The target was a bacterial 6-carboxy-5,6,7,8-tetrahydropterin synthase.

Target sequence: MYELTIKRSFVAKHGLRHYQGGTEPIHEHEWHVWITITGTTLDQSGCLIDFVDLNTWFEQSIADWNGKILNEVPPFDDKTSSPSAENVAKVIYNRLSEVVPNTVVLRQIEVEEEPGCRAAYRGMD

Starting nanobody, numbered sequentially along its chain: DVQLQASGGGSVQAGGSLRLSCVASQNNIEFFVVGWYRQVPGSQRERVALILGELIIYAGSVEGRFTISRDNAKNSIYLQMNNLKPEDSAVYYCRANSLDRYWGQGTQVTVSS

Folding the sequences together gives this model.
């Protein structure tokens, strides 16, 4: 079983909904994202997945968020959806899991907005 | 409780065309990722076509013959299927993602030789 992790980032503003009686004041983070892929089969170059492809899919998966206020773009423009690190990780996972090839498994998306504080979503068990 | 309903299936001769439609039950939900999958009994569902942002991906077996599209105003997803082959016979399912992931109920496509 091979495993690889890539780290990417994007900049977006957010405020937690339903926090201490309301929505937090909107503030900006650099969002750090770790994408973990597993699999058993390497391509003819000895790679589990092409990093250029994985990067393109990641950039497309957050394209509607980059430089935006998450509370104003789907799926967090719905006031029942809070743009927490946990939910951001879940949405990125759900978007990427549709595009990765069936030769690999998207194991985990991990997100850090506040230094030292990470939330992960695995989409299984 | 969002529901997706696929329609537009049916029987057609090889070389024919069909257009599948999928409508979400809630109009106020926007989907970033939309797609079509198909399944033959006894097999796993396979991805046929997908829209992720500006990226459109097709299965190799349908590229050049099928076109995925969406109409956000109608909360609808389409699959135009041209030059159909018997191998395209399957139940077709739509797929959409927002905070959660949703499947549609399937529609049968049958292509006779």

All structures and effects on binding described here were predicted by a model, and none was measured in a laboratory.

## Mutant 1: L99S

The replacement L99S, in CDR3, ranked lower than the starting design, which served as the first reference. Leu99 had rested against target Pro75 and Asn87, with a backbone hydrogen bond to target Asn94. Serine only grazed the target, and the neighboring binder Asp100 lost its salt bridge to target Lys90. A small polar side chain probably left this site underfilled.

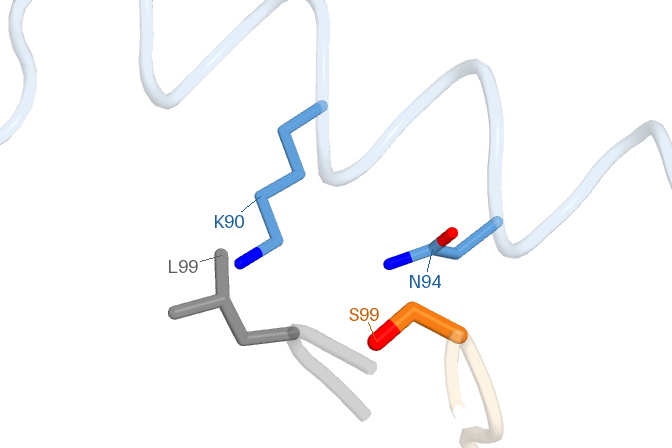
L99S near target Lys90 and Asn94, with the old binder overlaid on the new pose, the old side chain gray, the new one orange and target residues blue. Only one of the repeated predictions is pictured each time, with dashes for its possible hydrogen bonds; some don't hold up in repeat predictions, and the text doesn't count them.

## Mutant 2: L52I, G53E, R95L, R101A

Combining L52I, G53E, R95L and R101A gave a mutant that ranked far lower and could not be placed reliably on the target. In the reference, binder Leu52 lay against target Trp57, Gln60, Ser61 and Val99, binder Arg95 paired with target Glu98, and binder Arg101 hydrogen-bonded to target Asn94 and Ser97. Disrupting any of these could have contributed.

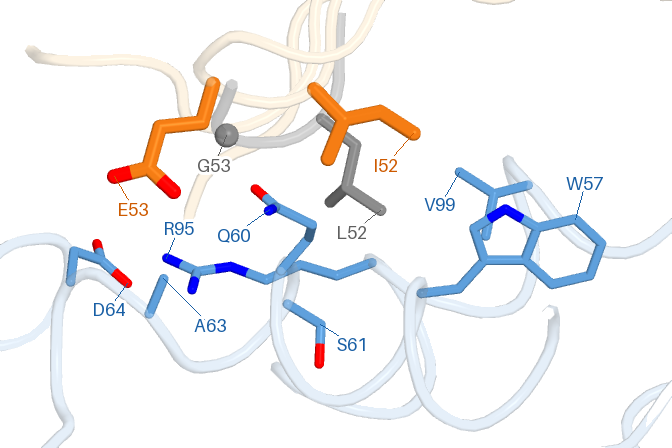
L52I and G53E beside target Trp57, Gln60, Ser61 and Val99.

## Mutant 3: L99F

With L99F the nanobody ranked higher, and this mutant became the reference. Phenylalanine kept the leucine's contacts and also reached target Phe76, Lys90 and Val91. The larger ring probably covered this largely nonpolar patch more fully, including the hydrocarbon stem of the lysine.

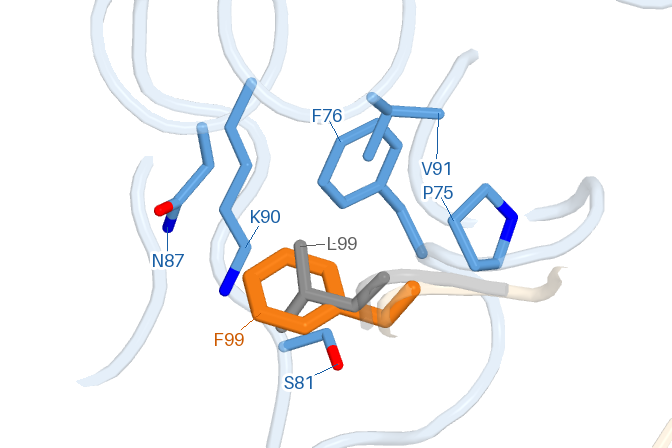
L99F among target Pro75, Phe76, Asn87, Lys90 and Val91.

## Mutant 4: V33K, L52R

The pair V33K and L52R ranked far lower. No dependable binding geometry emerged. Binder Val33 had sat against target Arg95 and Glu98, and binder Leu52 against a partly hydrophobic helical surface. Long cationic side chains may have been hard to bury there, especially near the target's own arginine.

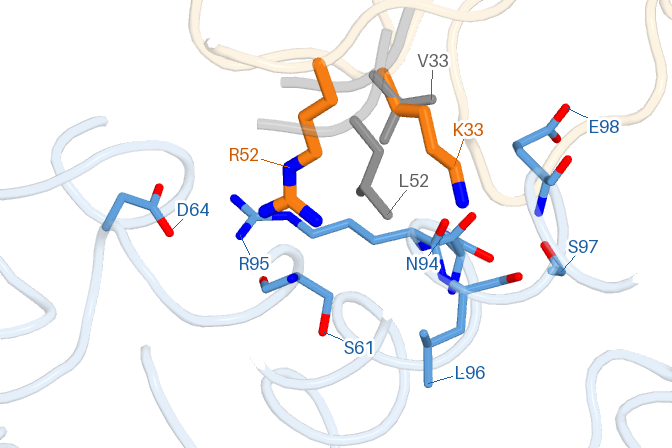
V33K and L52R overlaid on the earlier pose, near target Ser61, Asp64, Arg95 and Glu98.

## Mutant 5: F32Y, R95K, F99L, R101N

A mutant carrying F32Y, R95K, R101N and the reversion F99L ranked lower. Binder Lys95 preserved the salt bridge to target Glu98. However, Tyr32 lost the phenylalanine's packing, Asn101 lost the hydrogen bonds to target Asn94 and Ser97, and Leu99 fell short of target Phe76. The cost could not be assigned to one replacement.

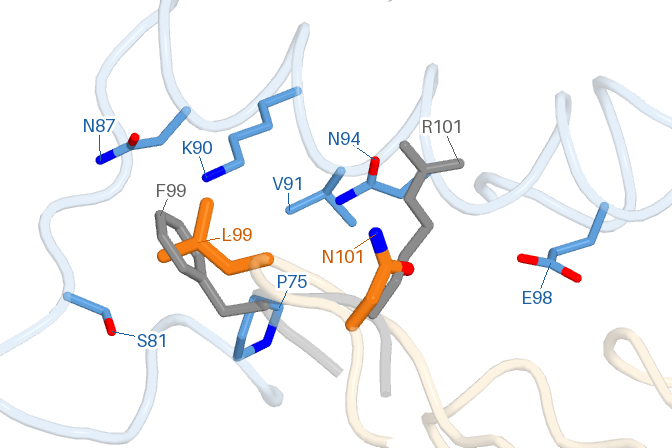
F99L and R101N with target Pro75, Lys90, Val91, Asn94 and Glu98.

## Mutant 6: L50V, L55F

Together, L50V and L55F in CDR2 ranked lower. The shorter Val50 still touched target Glu98 but no longer reached target Val99, while Phe55 settled against target Trp57. That aromatic contact apparently did not offset the packing lost here and in CDR1.

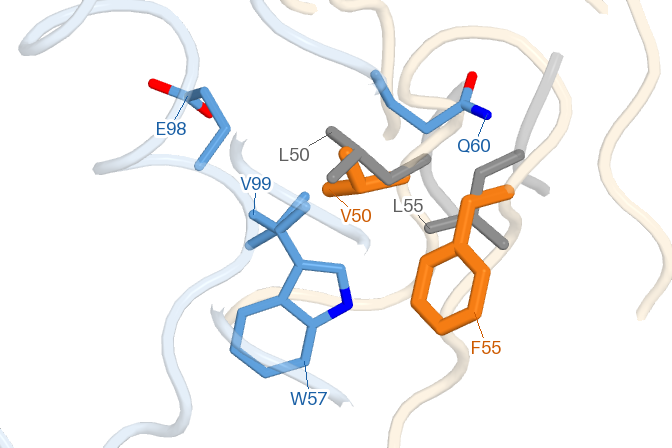
L50V and L55F facing target Trp57, Gln60, Glu98 and Val99.

## Mutant 7: L52F

On its own, L52F ranked lower. The ring retained contact with target Gln60, Ser61 and Val99 but exchanged target Trp57 for target Arg95. CDR1 contacts also shifted, suggesting that this reference had to adjust to accommodate the extra bulk.

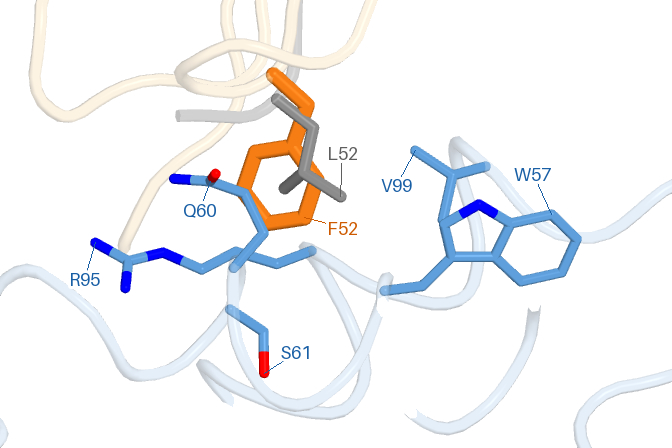
L52F amid target Trp57, Gln60, Ser61, Arg95 and Val99.

## Mutant 8: L50Y, E54D

The nanobody ranked lower with L50Y and E54D. Tyr50 kept the leucine's packing and added a hydrogen bond to the backbone of target Arg95, and Asp54 maintained the backbone hydrogen bond to target Gln60. These local contacts did not explain the result, although binder Glu30 and Phe32 lost packing elsewhere.

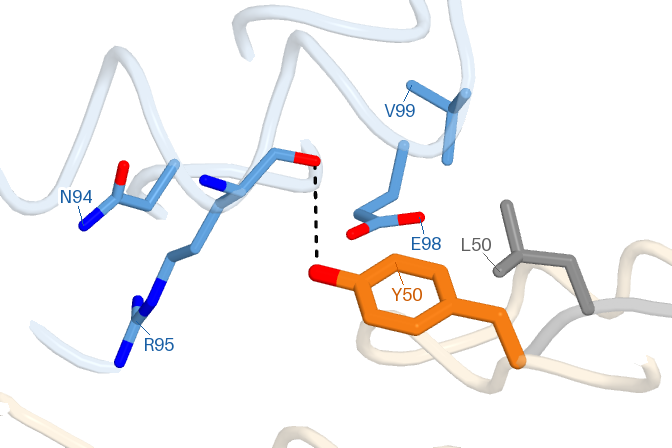
L50Y next to target Asn94, Arg95, Glu98 and Val99.

## Mutant 9: F32E, V33I, E54D, S98A

When F32E, V33I, E54D and S98A were made together, the mutant ranked far lower. Its position on the target was uncertain. Binder Phe32 had contacted target Gln60, Ser61, Asp64 and Arg95, so a glutamate there may have been repelled by the aspartate, though its effect was not isolated.

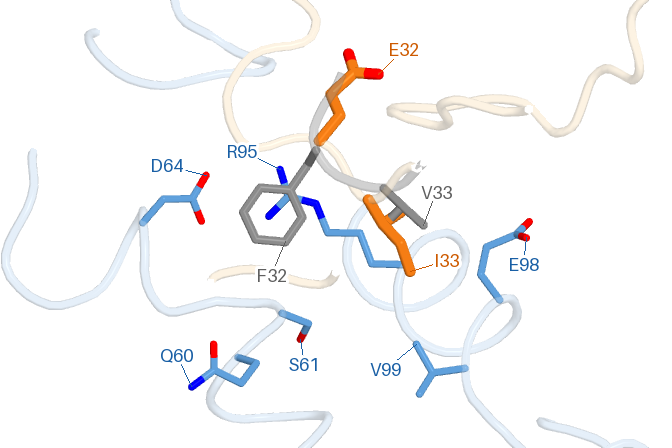
F32E and V33I near target Gln60, Asp64, Arg95 and Glu98.

## Mutant 10: L55I

The conservative replacement L55I ranked lower. Leucine had only brushed target Trp57 and Gln60, whereas isoleucine packed against that glutamine, and binder Glu30 no longer sat near the like charge of target Asp77. Neither change accounted for the decline.

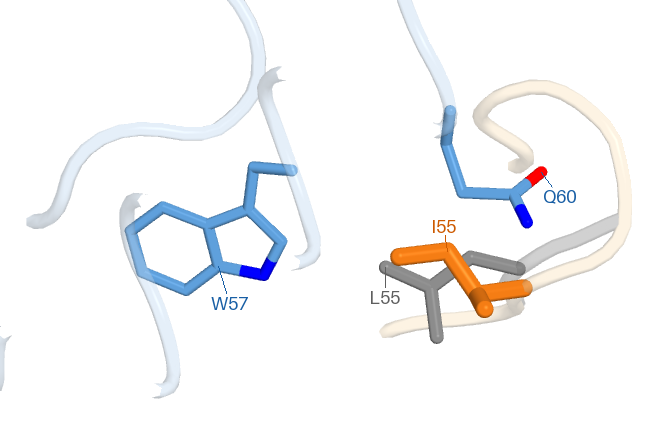
L55I beside target Trp57 and Gln60.

## Mutant 11: F32H, F99D

Pairing F32H with F99D produced a mutant that ranked far lower. His32 retained most of the former packing and hydrogen-bonded to the backbone of target Gln60. Asp99, in contrast, hardly met the target, and the salt bridge between binder Asp100 and target Lys90 disappeared. The resemblance to L99S pointed to position 99 as the likelier cause.

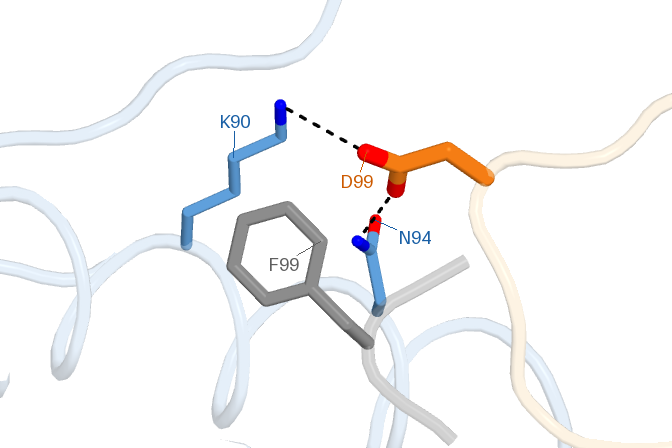
F99D near target Lys90 and Asn94, with the old binder overlaid on the new pose.

## Mutant 12: F31H, S98L

The combination of F31H and S98L ranked higher and became the reference, with L99F retained. Phe31 had made no lasting contact, but His31 hydrogen-bonded to target Asp64, touched target Pro74 and bonded through its backbone to target Arg95. Where Ser98 had scarcely reached the surface, Leu98 covered target Pro74 and Pro75 and made a backbone hydrogen bond to target Asn94. Proline rings offer nonpolar faces that plausibly suited leucine, although either replacement could have supplied the gain.

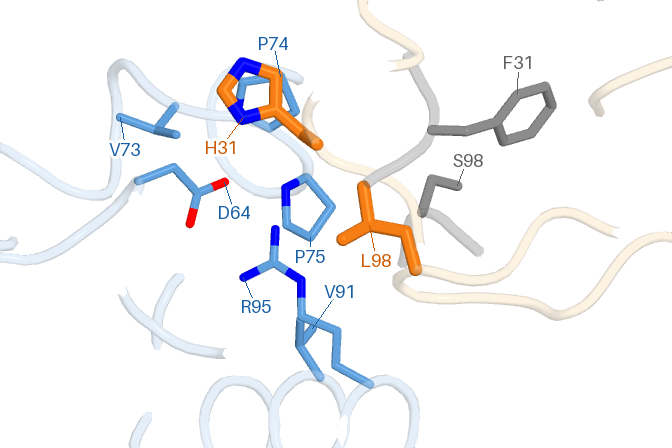
F31H and S98L with target Asp64, Pro74, Pro75 and Arg95.

## Mutant 13: L52F, L55I, I57R, N97L

With L52F, L55I, I57R and N97L, the design ranked higher, and all four were carried into the new reference. Arg57 traded packing on target Val99 for a hydrogen bond to its backbone. Leu97 gave up a hydrogen bond but stayed against target Asn94 and Glu98, and binder Arg47 gained a salt bridge to that glutamate. Phe52 lost contact with target Val99, while Ile55 kept the leucine's partners.

L52F and L55I had each ranked lower alone. The benefit may therefore have come from the other two replacements, or from a changed context in which these fitted better.

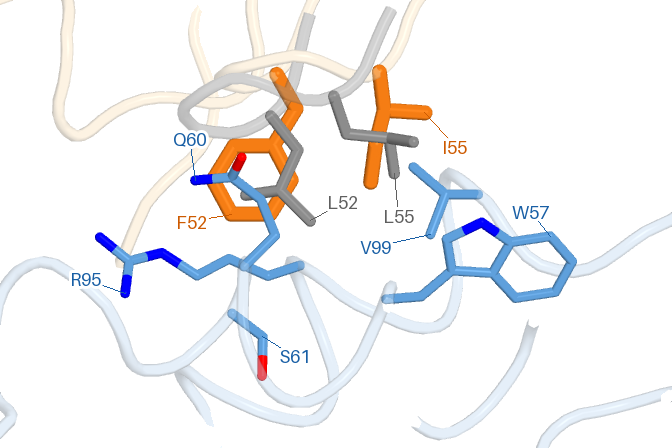
L52F and L55I against target Trp57, Gln60, Ser61, Arg95 and Val99.

## Mutant 14: N28I

The single CDR1 replacement N28I ranked far lower. Asn28 had only skimmed target Pro74, and isoleucine made no persistent contact. So small a difference did not explain so large a drop, though an effect on loop shape was possible.

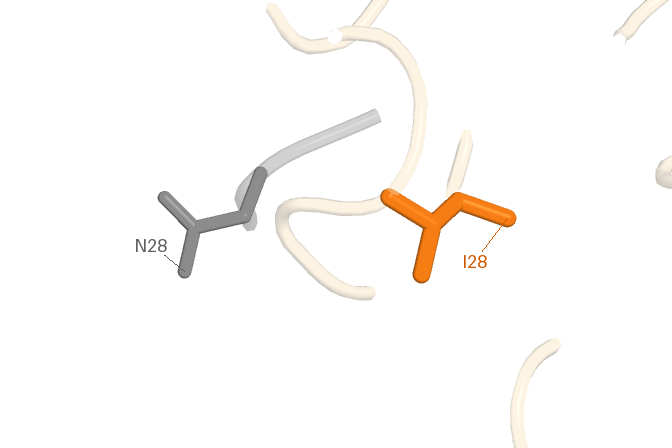
N28I, with the old binder overlaid on the new pose and no target residue close enough to draw.

## Mutant 15: H31G

After H31G the design ranked about level with the reference, which was kept. Glycine lost the side-chain contacts with target Asp64 and Pro74 but preserved the backbone hydrogen bond to target Arg95. The histidine side chain thus seemed dispensable, an indirect hint that S98L had mattered in mutant 12.

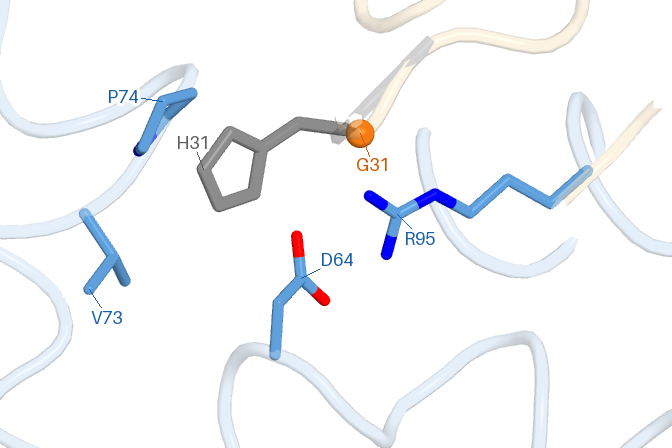
H31G near target Asp64, Val73, Pro74 and Arg95.

## Mutant 16: R57Y, L98K

The mutant bearing R57Y and L98K ranked far lower. Tyr57 lost the hydrogen bond to target Val99. Lys98 stayed on the target's prolines and formed a salt bridge with target Asp77, but binder residues 98 and 99 both lost their backbone hydrogen bonds to target Asn94. The bridge from binder Arg47 to target Glu98 also broke. The new ion pair apparently could not repay these losses.

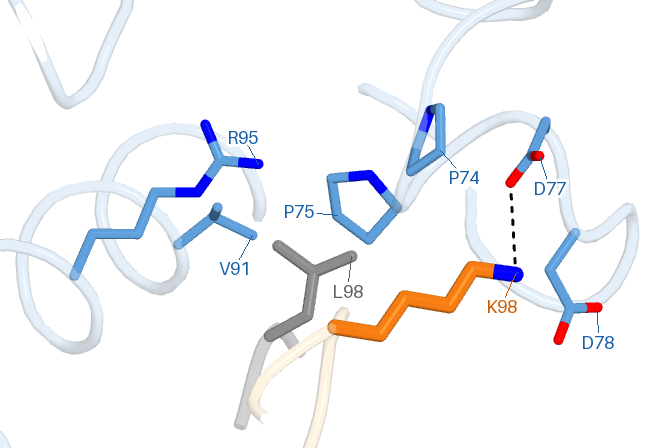
L98K beside target Pro74, Pro75 and Asp77.

## Mutant 17: H31Q, R57Q, R95P, L98F

Taken together, H31Q, R57Q, R95P and L98F ranked far lower, and the model found no convincing complex. Proline at binder position 95 could not form the salt bridge to target Glu98 and may have distorted the base of CDR3. The other replacements also altered contacting residues, so the cause remained open.

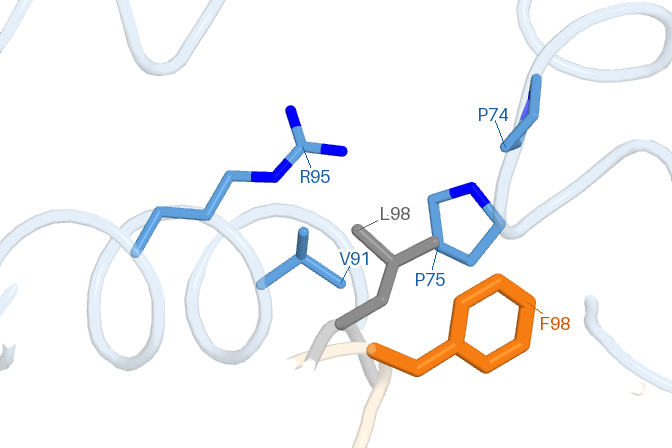
L98F with target Pro74, Pro75, Val91 and Arg95.

## Mutant 18: L50Y

Made alone, L50Y ranked far lower. Leu50 had leaned on target Glu98, whereas tyrosine packed on target Val99 and hydrogen-bonded to its backbone. Binder Ile55 and Arg57 lost their contacts with that valine, and binder Arg47 lost its salt bridge. As in mutant 8, the larger ring seemed to gain a hydrogen bond at the expense of other contacts.

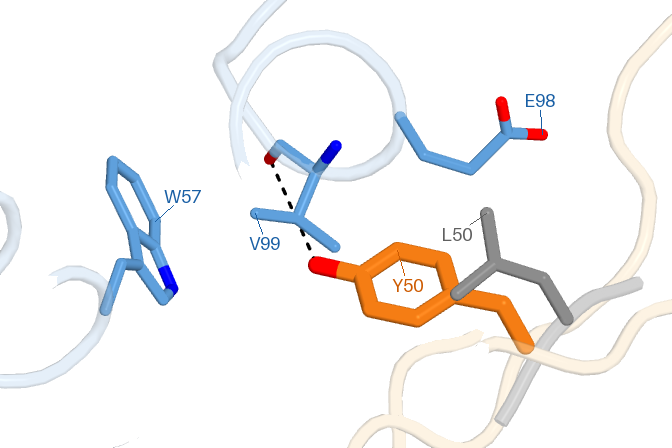
L50Y facing target Trp57, Glu98 and Val99.

## Mutant 19: L50K, L98W

The L50K and L98W mutant ranked far lower, with no trustworthy placement on the target. Binder Leu50 had packed against target Glu98, and binder Leu98 against the target's prolines. Burying a charge at the first site or crowding the second could have been responsible.

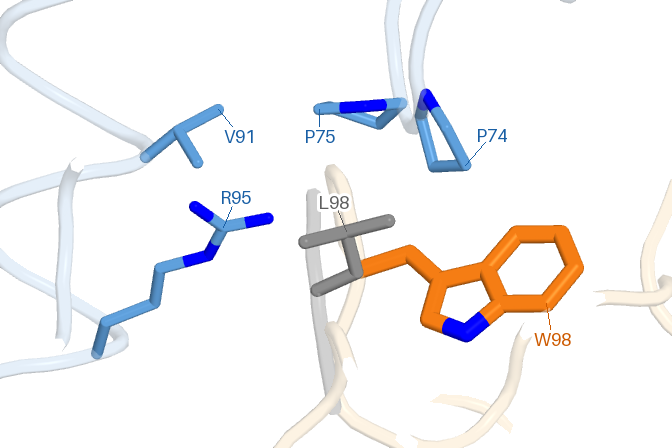
L98W near target Pro74, Pro75, Val91 and Arg95.

## What the predictions favored

The best design was mutant 13, which ranked far higher than the start and had a confidently predicted interface. It carried F31H, L52F, L55I, I57R, N97L, S98L and L99F.

Final sequence: DVQLQASGGGSVQAGGSLRLSCVASQNNIEHFVVGWYRQVPGSQRERVALIFGEIIRYAGSVEGRFTISRDNAKNSIYLQMNNLKPEDSAVYYCRALLFDRYWGQGTQVTVSS

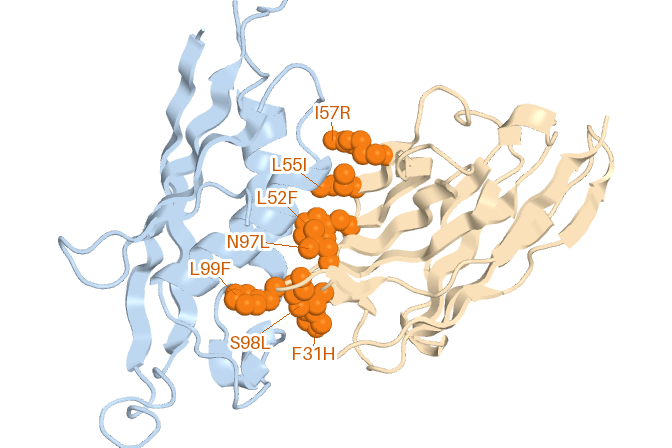
The final complex, with the target pale blue, the binder pale orange and side chains that differ from the start as orange spheres.

The predictions favored a hydrophobic CDR3 tip lying over target Pro74, Pro75 and Val91, with backbone hydrogen bonds to target Asn94. The clearest evidence came from binder position 99, where phenylalanine ranked above leucine and leucine above serine. Leucines at binder positions 97 and 98 were favored too, though only as parts of combinations.

Around target Glu98 and Val99, the preferred binder offered salt bridges from Arg47 and Arg95, a hydrogen bond from Arg57, and compact nonpolar packing from Val33 and Leu50. Hydrophobic residues at binder positions 52 and 55 covered the helix bearing target Trp57 and Gln60, with the best choice apparently depending on their neighbors. Binder position 31 seemed to need only its backbone, whereas Asn28 was worth keeping despite its minimal contact.

The predictions disfavored small polar or acidic residues at binder position 99 and tyrosine at 50. Combinations that put charges at binder positions 32, 33, 50, 52 or 98, or removed the positive charge at 95, all ranked far lower. An added hydrogen bond or salt bridge did not by itself ensure better predicted binding, and had to be weighed against the contacts lost with it.